The target is a DUF1476 domain-containing protein from Pseudomonadota.

Target sequence: MGRLFEDRERAEELLFARSEEARFLAHCNALRKLAAYAGERRGLDMQATETYAETLISLSVEGHRDAELLEQVRADIAARNDTIDASEMTAVFGRCLASAAEEMRATR

Starting binder: DVEEIEELLEMLEEFEEASSDDFLRFLFKILKRVLEKLLAKVEELEDEDGGGGDDDDREKKIEKARKKYRNIRRAARRIRALLQ

Predicted complex (target, then binder):
Amino acid sequence: MGRLFEDRERAEELLFARSEEARFLAHCNALRKLAAYAGERRGLDMQATETYAETLISLSVEGHRDAELLEQVRADIAARNDTIDASEMTAVFGRCLASAAEEMRATR
Amino acid sequence: DVEEIEELLEMLEEFEEASSDDFLRFLFKILKRVLEKLLAKVEELEDEDGGGGDDDDREKKIEKARKKYRNIRRAARRIRALLQ
Repeated sequence: MGRLFEDRERAEELLFARSEEARFLAHCNALRKLAAYAGERRGLDMQATETYAETLISLSVEGHRDAELLEQVRADIAARNDTIDASEMTAVFGRCLASAAEEMRATR
Repeated sequence: DVEEIEELLEMLEEFEEASSDDFLRFLFKILKRVLEKLLAKVEELEDEDGGGGDDDDREKKIEKARKKYRNIRRAARRIRALLQ
């Protein structure tokens, strides 16, 4: 049942090889945008926001999933007595991803 | 292991020096920092005194470190591809 499906999926992944690097770059940019949003909510200055972006990207590079990163961001916002629910956090990240993807297209 | 991590660190420094893109340089610096942290952890595991250490716990920590190394190496390869 999955053999033909898996072969097609593998072929698409091969065709995707170059875009995989571009998607990785866009994903890192999206995490930087997410950190900027969280920094604004938390009242961080520019340097602290940059450090937060480095932290999120580091966690992602180490293998943490996006869901884990979003929960970390929610917890950090909550620590400043500000609340954002999970669906709003997901929506914010979705906008970050879309913005990062659009910027990558503009620079190519 | 330690030698592999040190080799990747040298590669990342070479890639950072070759890169003219500020965002790519930012990412290489992050990768180097993460690798340096991992190297310190691996060295700690190799130097860990066996006083209270058990082999099963140590092996789990080593496997976790290998997983992080593979993830970091994959990220480095993706950024390297963008340089060319």

Every structure here was predicted, and every outcome reflects a computed assessment of the interface, not a measurement.

The first step made A75S, R78Y and L82M in the binder's third helix. A75 had touched target F24 and V61, R78 had lain along E20, E21 and F24 with a salt bridge to E20, and L82 had met E21 and L25. Predicted binding was unchanged, so the starting design remained the reference. S75 lost V61, but M82 kept leucine's partners and Y78 replaced the salt bridge with a hydrogen bond, which may have compensated.

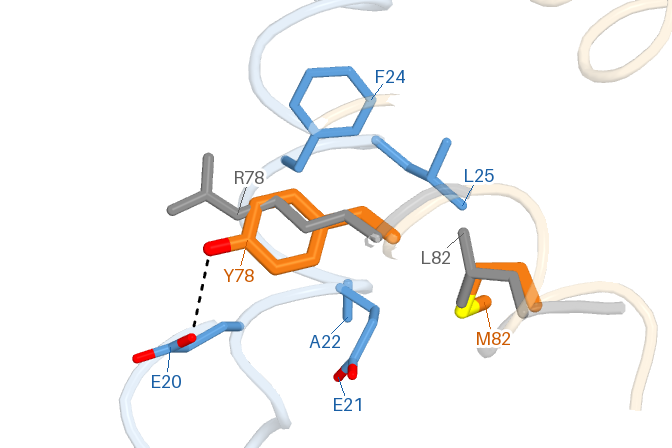
R78Y and L82M near target E20, E21, F24 and L25, with old side chains gray, new ones orange and target residues blue. Dashes in these pictures mark polar contacts in a single prediction; the discussion ignores those that don't recur across predictions.

Next came I30N, L31E and R33H in the second helix. I30 had rested on target E54, I57 and S58, L31 on V61, and R33 had paired with E54. The variant ranked far lower and could not be placed reliably. Polar groups probably suited the greasy I57/V61 surface poorly.

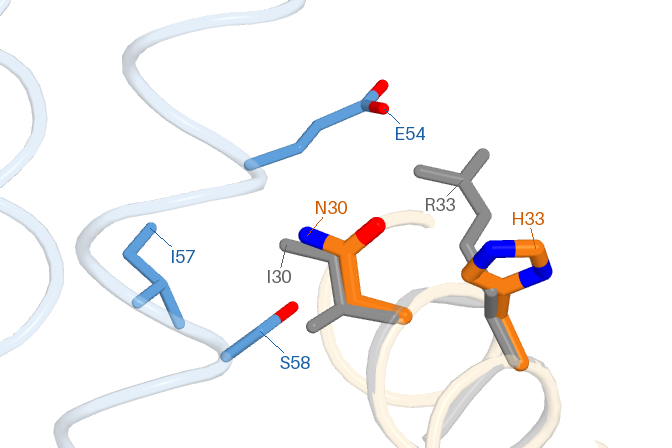
I30N and R33H overlaid on the earlier pose, beside target E54, I57 and S58.

L27Y, R33H, K37Q and N71A followed. L27 had contacted target C28 and I57, N71 had hydrogen-bonded to the E62 backbone, and R33 had bridged to E54; K37 had no lasting partner. Predicted binding was greatly reduced, with no dependable pose. Tyrosine may have been too bulky, and alanine cannot make asparagine's side-chain hydrogen bond.

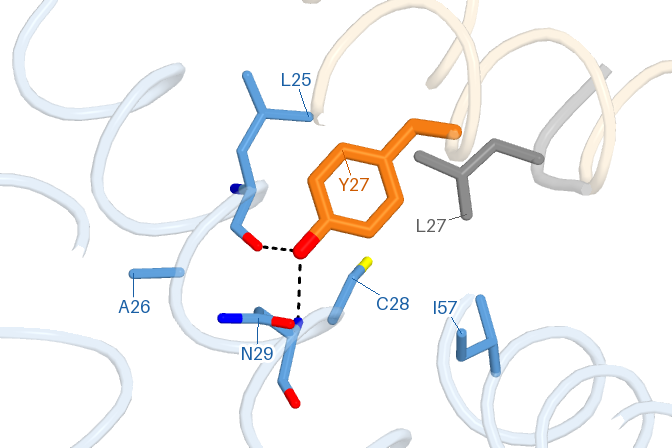
L27Y near target L25, C28 and I57.

L27K and N71L changed two of those positions again, the leucine facing target C28 and I57 and the asparagine holding E62. The modelled interface deteriorated sharply, leaving the pose uncertain. A charge in a nonpolar site and a lost hydrogen bond were both plausible causes.

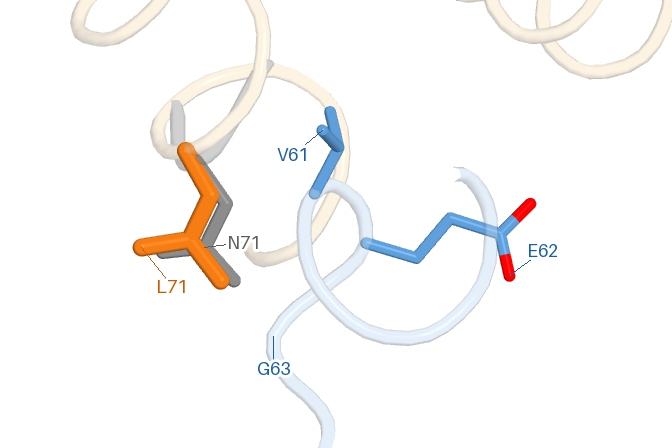
N71L superimposed on the earlier pose, near target V61, E62 and G63.

Another step combined L31S, N71T, R78E and Q84N. The first three had engaged target V61, E62 and the E20/E21/F24 patch respectively, while Q84 was free. This design ranked much lower and had no trustworthy placement. Serine offered V61 little nonpolar surface, and E78 would probably be repelled by E20 and E21.

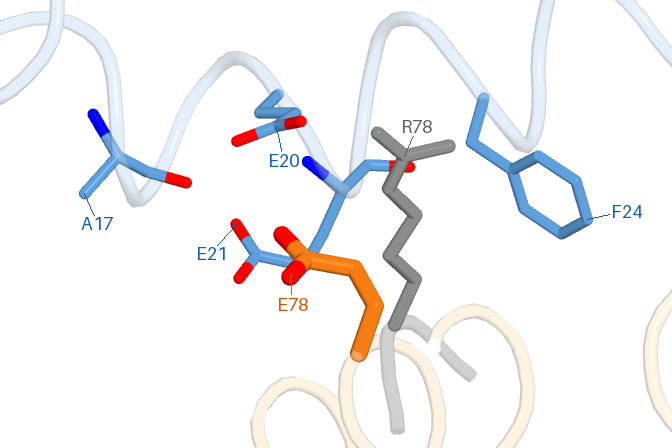
R78E laid onto the earlier pose, facing target E20, E21 and F24.

F26Q, I30T, L31A and R78K altered the residues that met target E50/E54, I57/S58, V61 and E20, in that order. The variant was predicted to bind far more weakly, without a credible pose. Lysine preserved the charge, so shrinking I30 and L31 seemed the likelier problem.

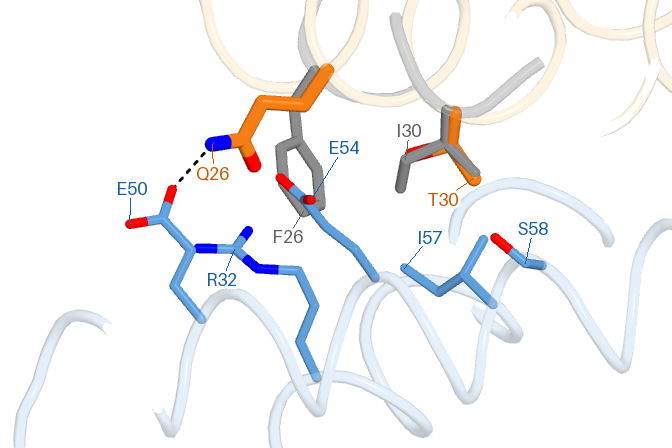
I30T and F26Q near target E50, E54, I57 and S58.

In the step with L24I, F26H and A75V, the old residues had touched target L25, E50/E54 and F24/V61. Predicted binding was reduced. H26 hydrogen-bonded to E54 but left E50, I24 made no lasting contact, and V75 kept only F24. Binder N71 lost its backbone hydrogen bond and I72 lost V61, perhaps because branched valine nudged the third helix away.

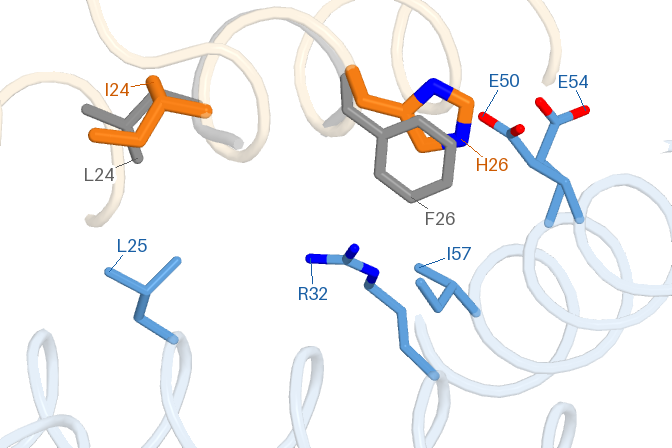
F26H and L24I with target L25, E50 and E54.

I30Y and N71Y put aromatic rings at the positions that had contacted target E54/I57/S58 and E62. The result ranked far lower, and its placement was unreliable. Either site may have lacked room for a ring.

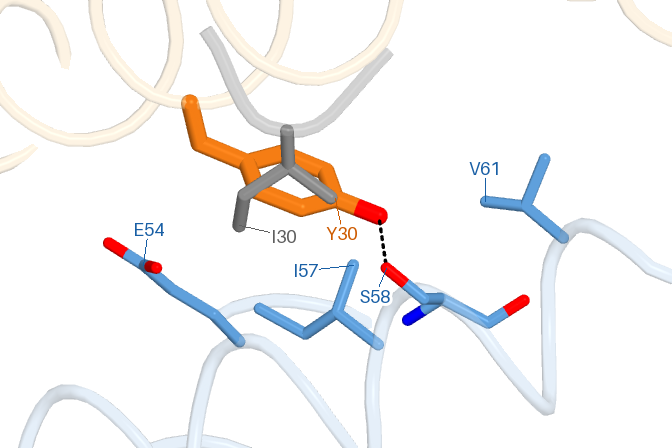
I30Y beside target E54, I57, S58 and V61.

F23I and I72M came next. F23 had spread across target L25, C28, N29 and R32, and I72 had touched V61. The modelled interface deteriorated, and no convincing pose emerged. Isoleucine probably could not cover the same area as the flat ring, although I72M may have contributed.

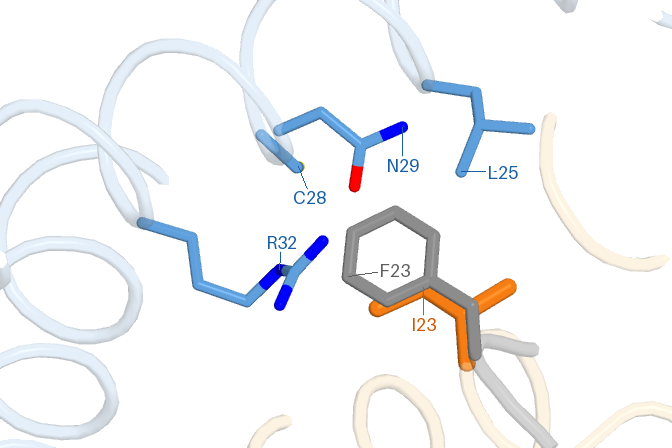
F23I near target L25, C28, N29 and R32.

F26E was then paired with R78Y, changing the ring against target E50 and E54 and the arginine bridging to E20. Predicted binding stayed about level, and the reference was kept. E26 sat near the like-charged E54, Y78 again hydrogen-bonded to E20, and binder K37 gained a salt bridge to E62. That gain may have offset a loss, but evidently neither original side chain was indispensable.

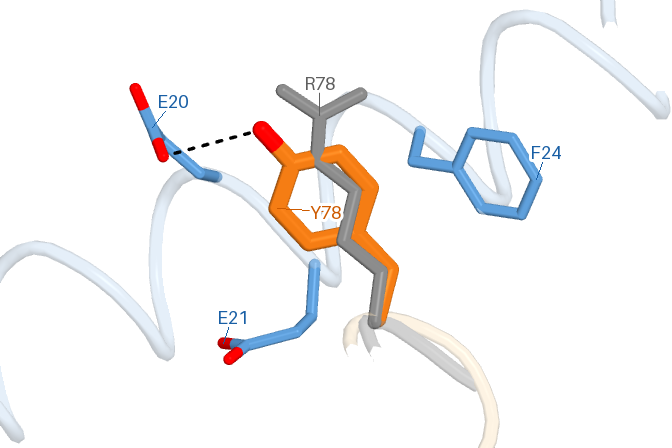
R78Y with target E20, E21 and F24.

I30D, K68N and Q84F replaced the isoleucine on target E54, I57 and S58, a lysine that grazed E62, and the free terminal residue. Predicted binding fell steeply, with no reliable pose. An acid between nonpolar I57 and acidic E54 was the most likely cause.

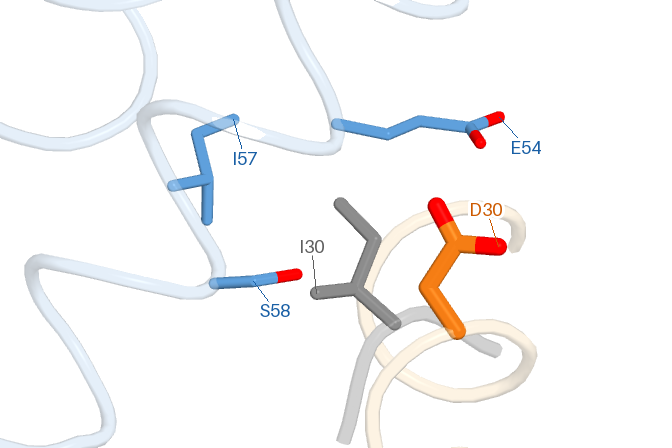
I30D overlaid on the earlier pose, near target E54, I57 and S58.

Of the residues changed by V34T, A65N and Y69F, only V34 had touched the target, at S58 and E62. The variant ranked higher and became the reference. T34 hydrogen-bonded to S58 while staying against E62, and binder K68 settled onto E62. Threonine adds a hydroxyl to a valine-like shape, which plausibly suited this polar spot, though the other two substitutions could have helped indirectly.

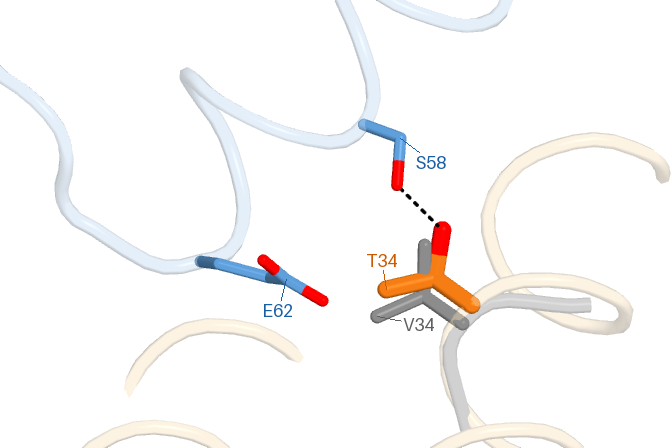
V34T beside target S58 and E62.

On that background, A75S and I79V changed two residues facing target F24, with A75 also touching V61. The modelled interface improved, and both were carried forward. S75 and V79 kept those contacts, while binder T34 reached V61 and N71 reached G63. Trimming position 79 may have let the helices seat more closely, but neither substitution was tested alone.

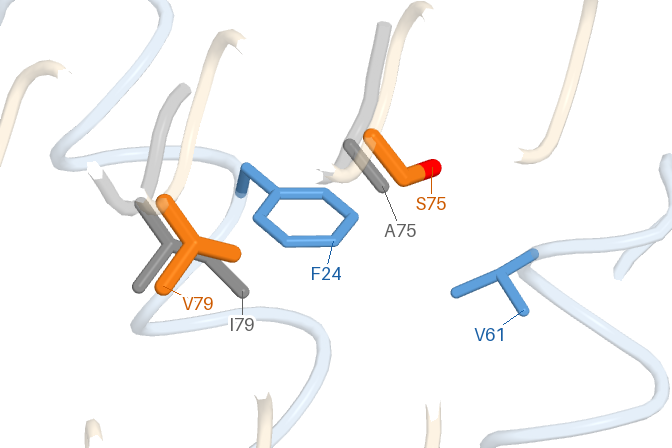
A75S and I79V with target F24 and V61.

L24A, F26M, S75Y and A81L followed. In the reference, L24 brushed target L25, F26 covered E50, E54 and I57, S75 met F24 and V61, and A81 touched E21. The design ranked far lower. M26 lost I57, A24 and L81 had no stable partners, and the hydrogen bonds from binder T34 and N71 disappeared, although K37 paired with E62. Y75 kept its neighbors but may have wedged the proteins apart, echoing the smaller setback with valine.

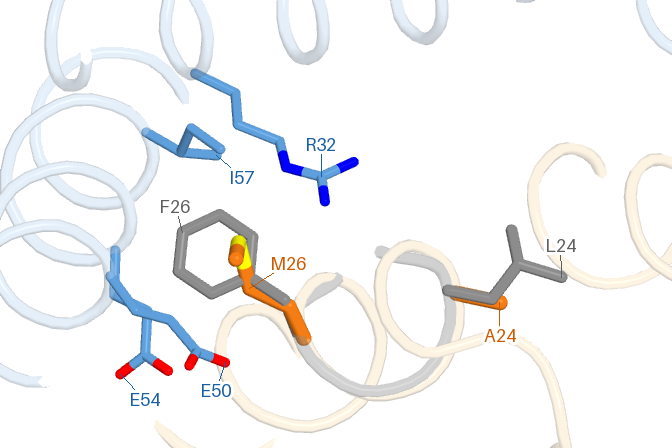
F26M and L24A near target E50, E54 and I57, with the old binder laid onto the new pose.

The next step made R33E, D47N, A81K and L82M. R33 had bridged to target E54, A81 had touched E21, L82 had met E21 and L25, and D47 had no partner. This variant was predicted to bind more tightly and became the reference. K81 formed a salt bridge with E21, a plausible source of the gain, and M82 kept leucine's contacts. E33 now sat near the like-charged E54, so the contacts did not explain any benefit from that substitution.

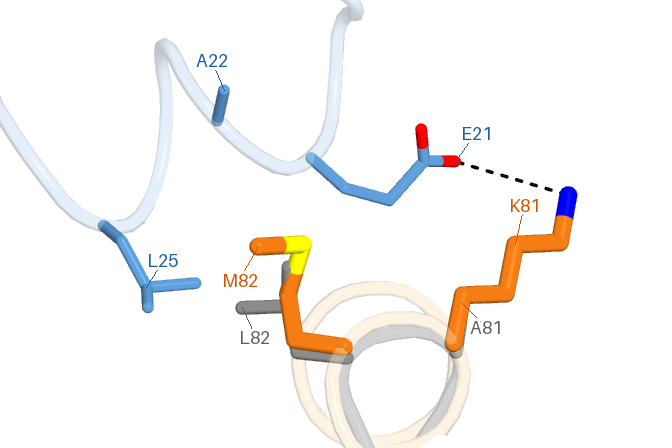
L82M and A81K near target E21, A22 and L25.

F23I, L24M and F26M altered the start of the second helix, where F23 met target L25, C28 and N29, L24 met L25, and F26 spanned R32, E50, E54 and I57. Predicted binding was reduced. I23 and M24 only skimmed the target, M26 kept just R32, and binder L27 lost I57. Removing both rings probably left this end loosely packed.

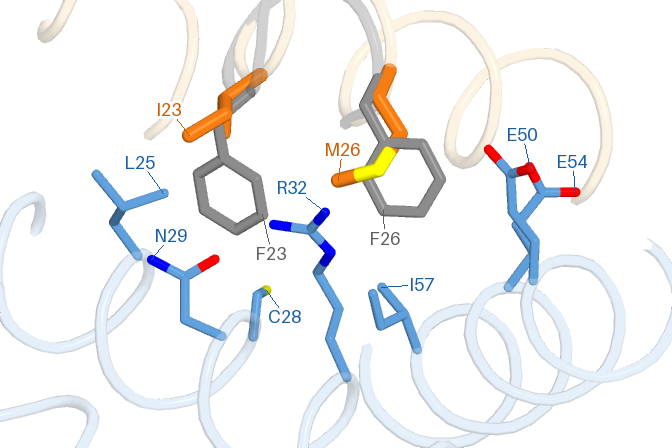
F26M and F23I with target L25, C28, R32, E50 and E54.

F26Y, K68T and L83S changed that same ring at position 26, the lysine against target E62, and a leucine with no target contact. The design ranked higher and took over as the reference. Y26 kept phenylalanine's contacts and added a hydrogen bond to E50, while T68 stayed on E62. Binder K37 also hydrogen-bonded to S58, I72 touched V61, and M82 reached A22. The new hydroxyl was a likely contributor, though its effect was not isolated.

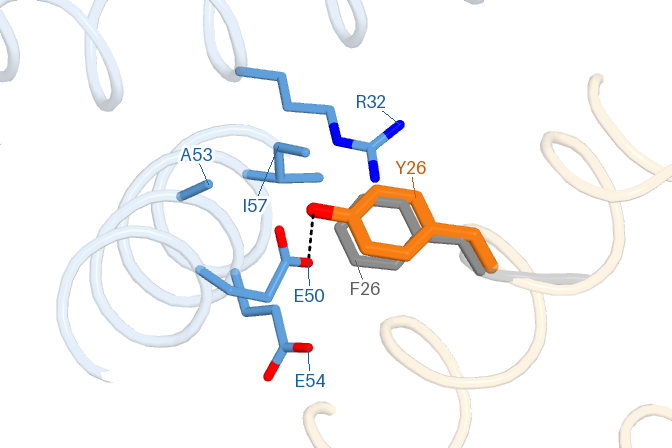
F26Y near target R32, E50, E54 and I57.

D21Y, I30L and N71E replaced a loop aspartate paired with target R108, the isoleucine on E54, I57 and S58, and the asparagine bonded to E62. The modelled interface deteriorated badly, with no dependable pose. Losing the salt bridge and placing an acid beside E62 could explain this, so the milder I30L could not be judged separately.

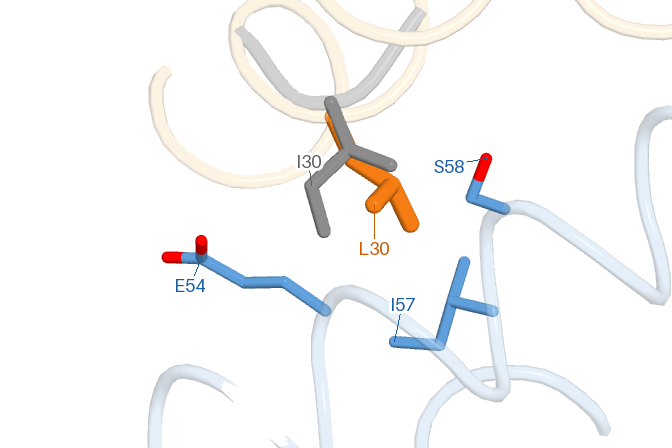
I30L superimposed on the earlier pose, beside target E54, I57 and S58.

L27K, T68V, N71L and R78L changed residues contacting target L25/C28, E62 (both T68 and N71) and E20/E21/F24. The variant ranked much lower and could not be positioned with confidence. It repeated the L27K/N71L pair, which had already been enough to disrupt the starting design's predicted pose.

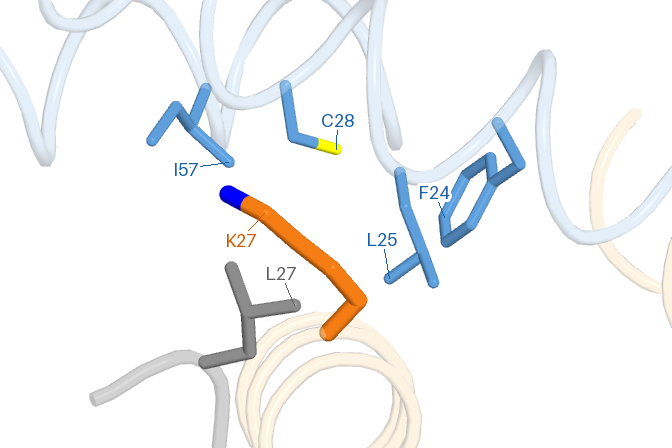
L27K near target F24, L25, C28 and I57.

The best design overall was therefore the reference established by F26Y, K68T and L83S. It also carried V34T, A65N, Y69F, A75S, I79V, R33E, D47N, A81K and L82M, ranked far higher than the start, and had a confidently predicted interface.

Final binder: DVEEIEELLEMLEEFEEASSDDFLRYLFKILKETLEKLLAKVEELENEDGGGGDDDDREKKIEKNRKTFRNIRRSARRVRKMSQ

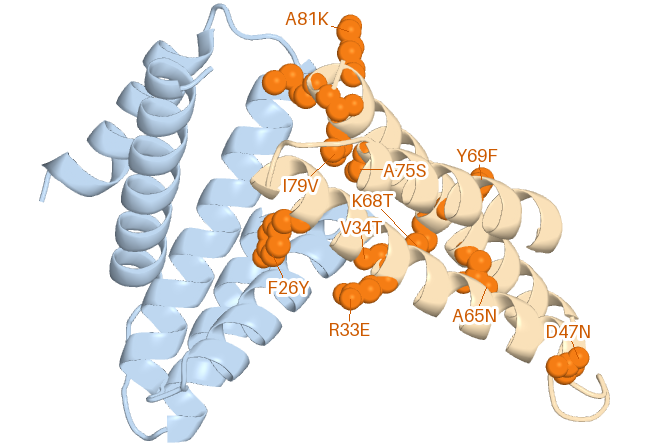
The final complex, with the target pale blue, the binder pale orange and side chains differing from the start as orange spheres.

For this target, the predictions favor a nonpolar core of binder L27, I30 and L31 against target L25, C28, I57 and V61, with F23 covering L25, C28 and N29. They also favor N71 for its hydrogen bond to the E62 backbone. Every step that changed 27, 30, 31 or 71 ranked far lower, although N71 was never changed without one of the other three. Near target F24, they favor a small residue at 75 and a compact nonpolar one at 79.

Around that core, the predictions favor polar partners: Y26 for target E50, T34 for S58, K81 for E21, D21 for R108, and arginine or tyrosine at 78 for E20. The salt bridge from position 33 appeared dispensable. The changes to avoid, on this computed evidence, are polar, charged or bulky replacements in the core, extra bulk at 75, and loss of the ring at 23 or the asparagine at 71.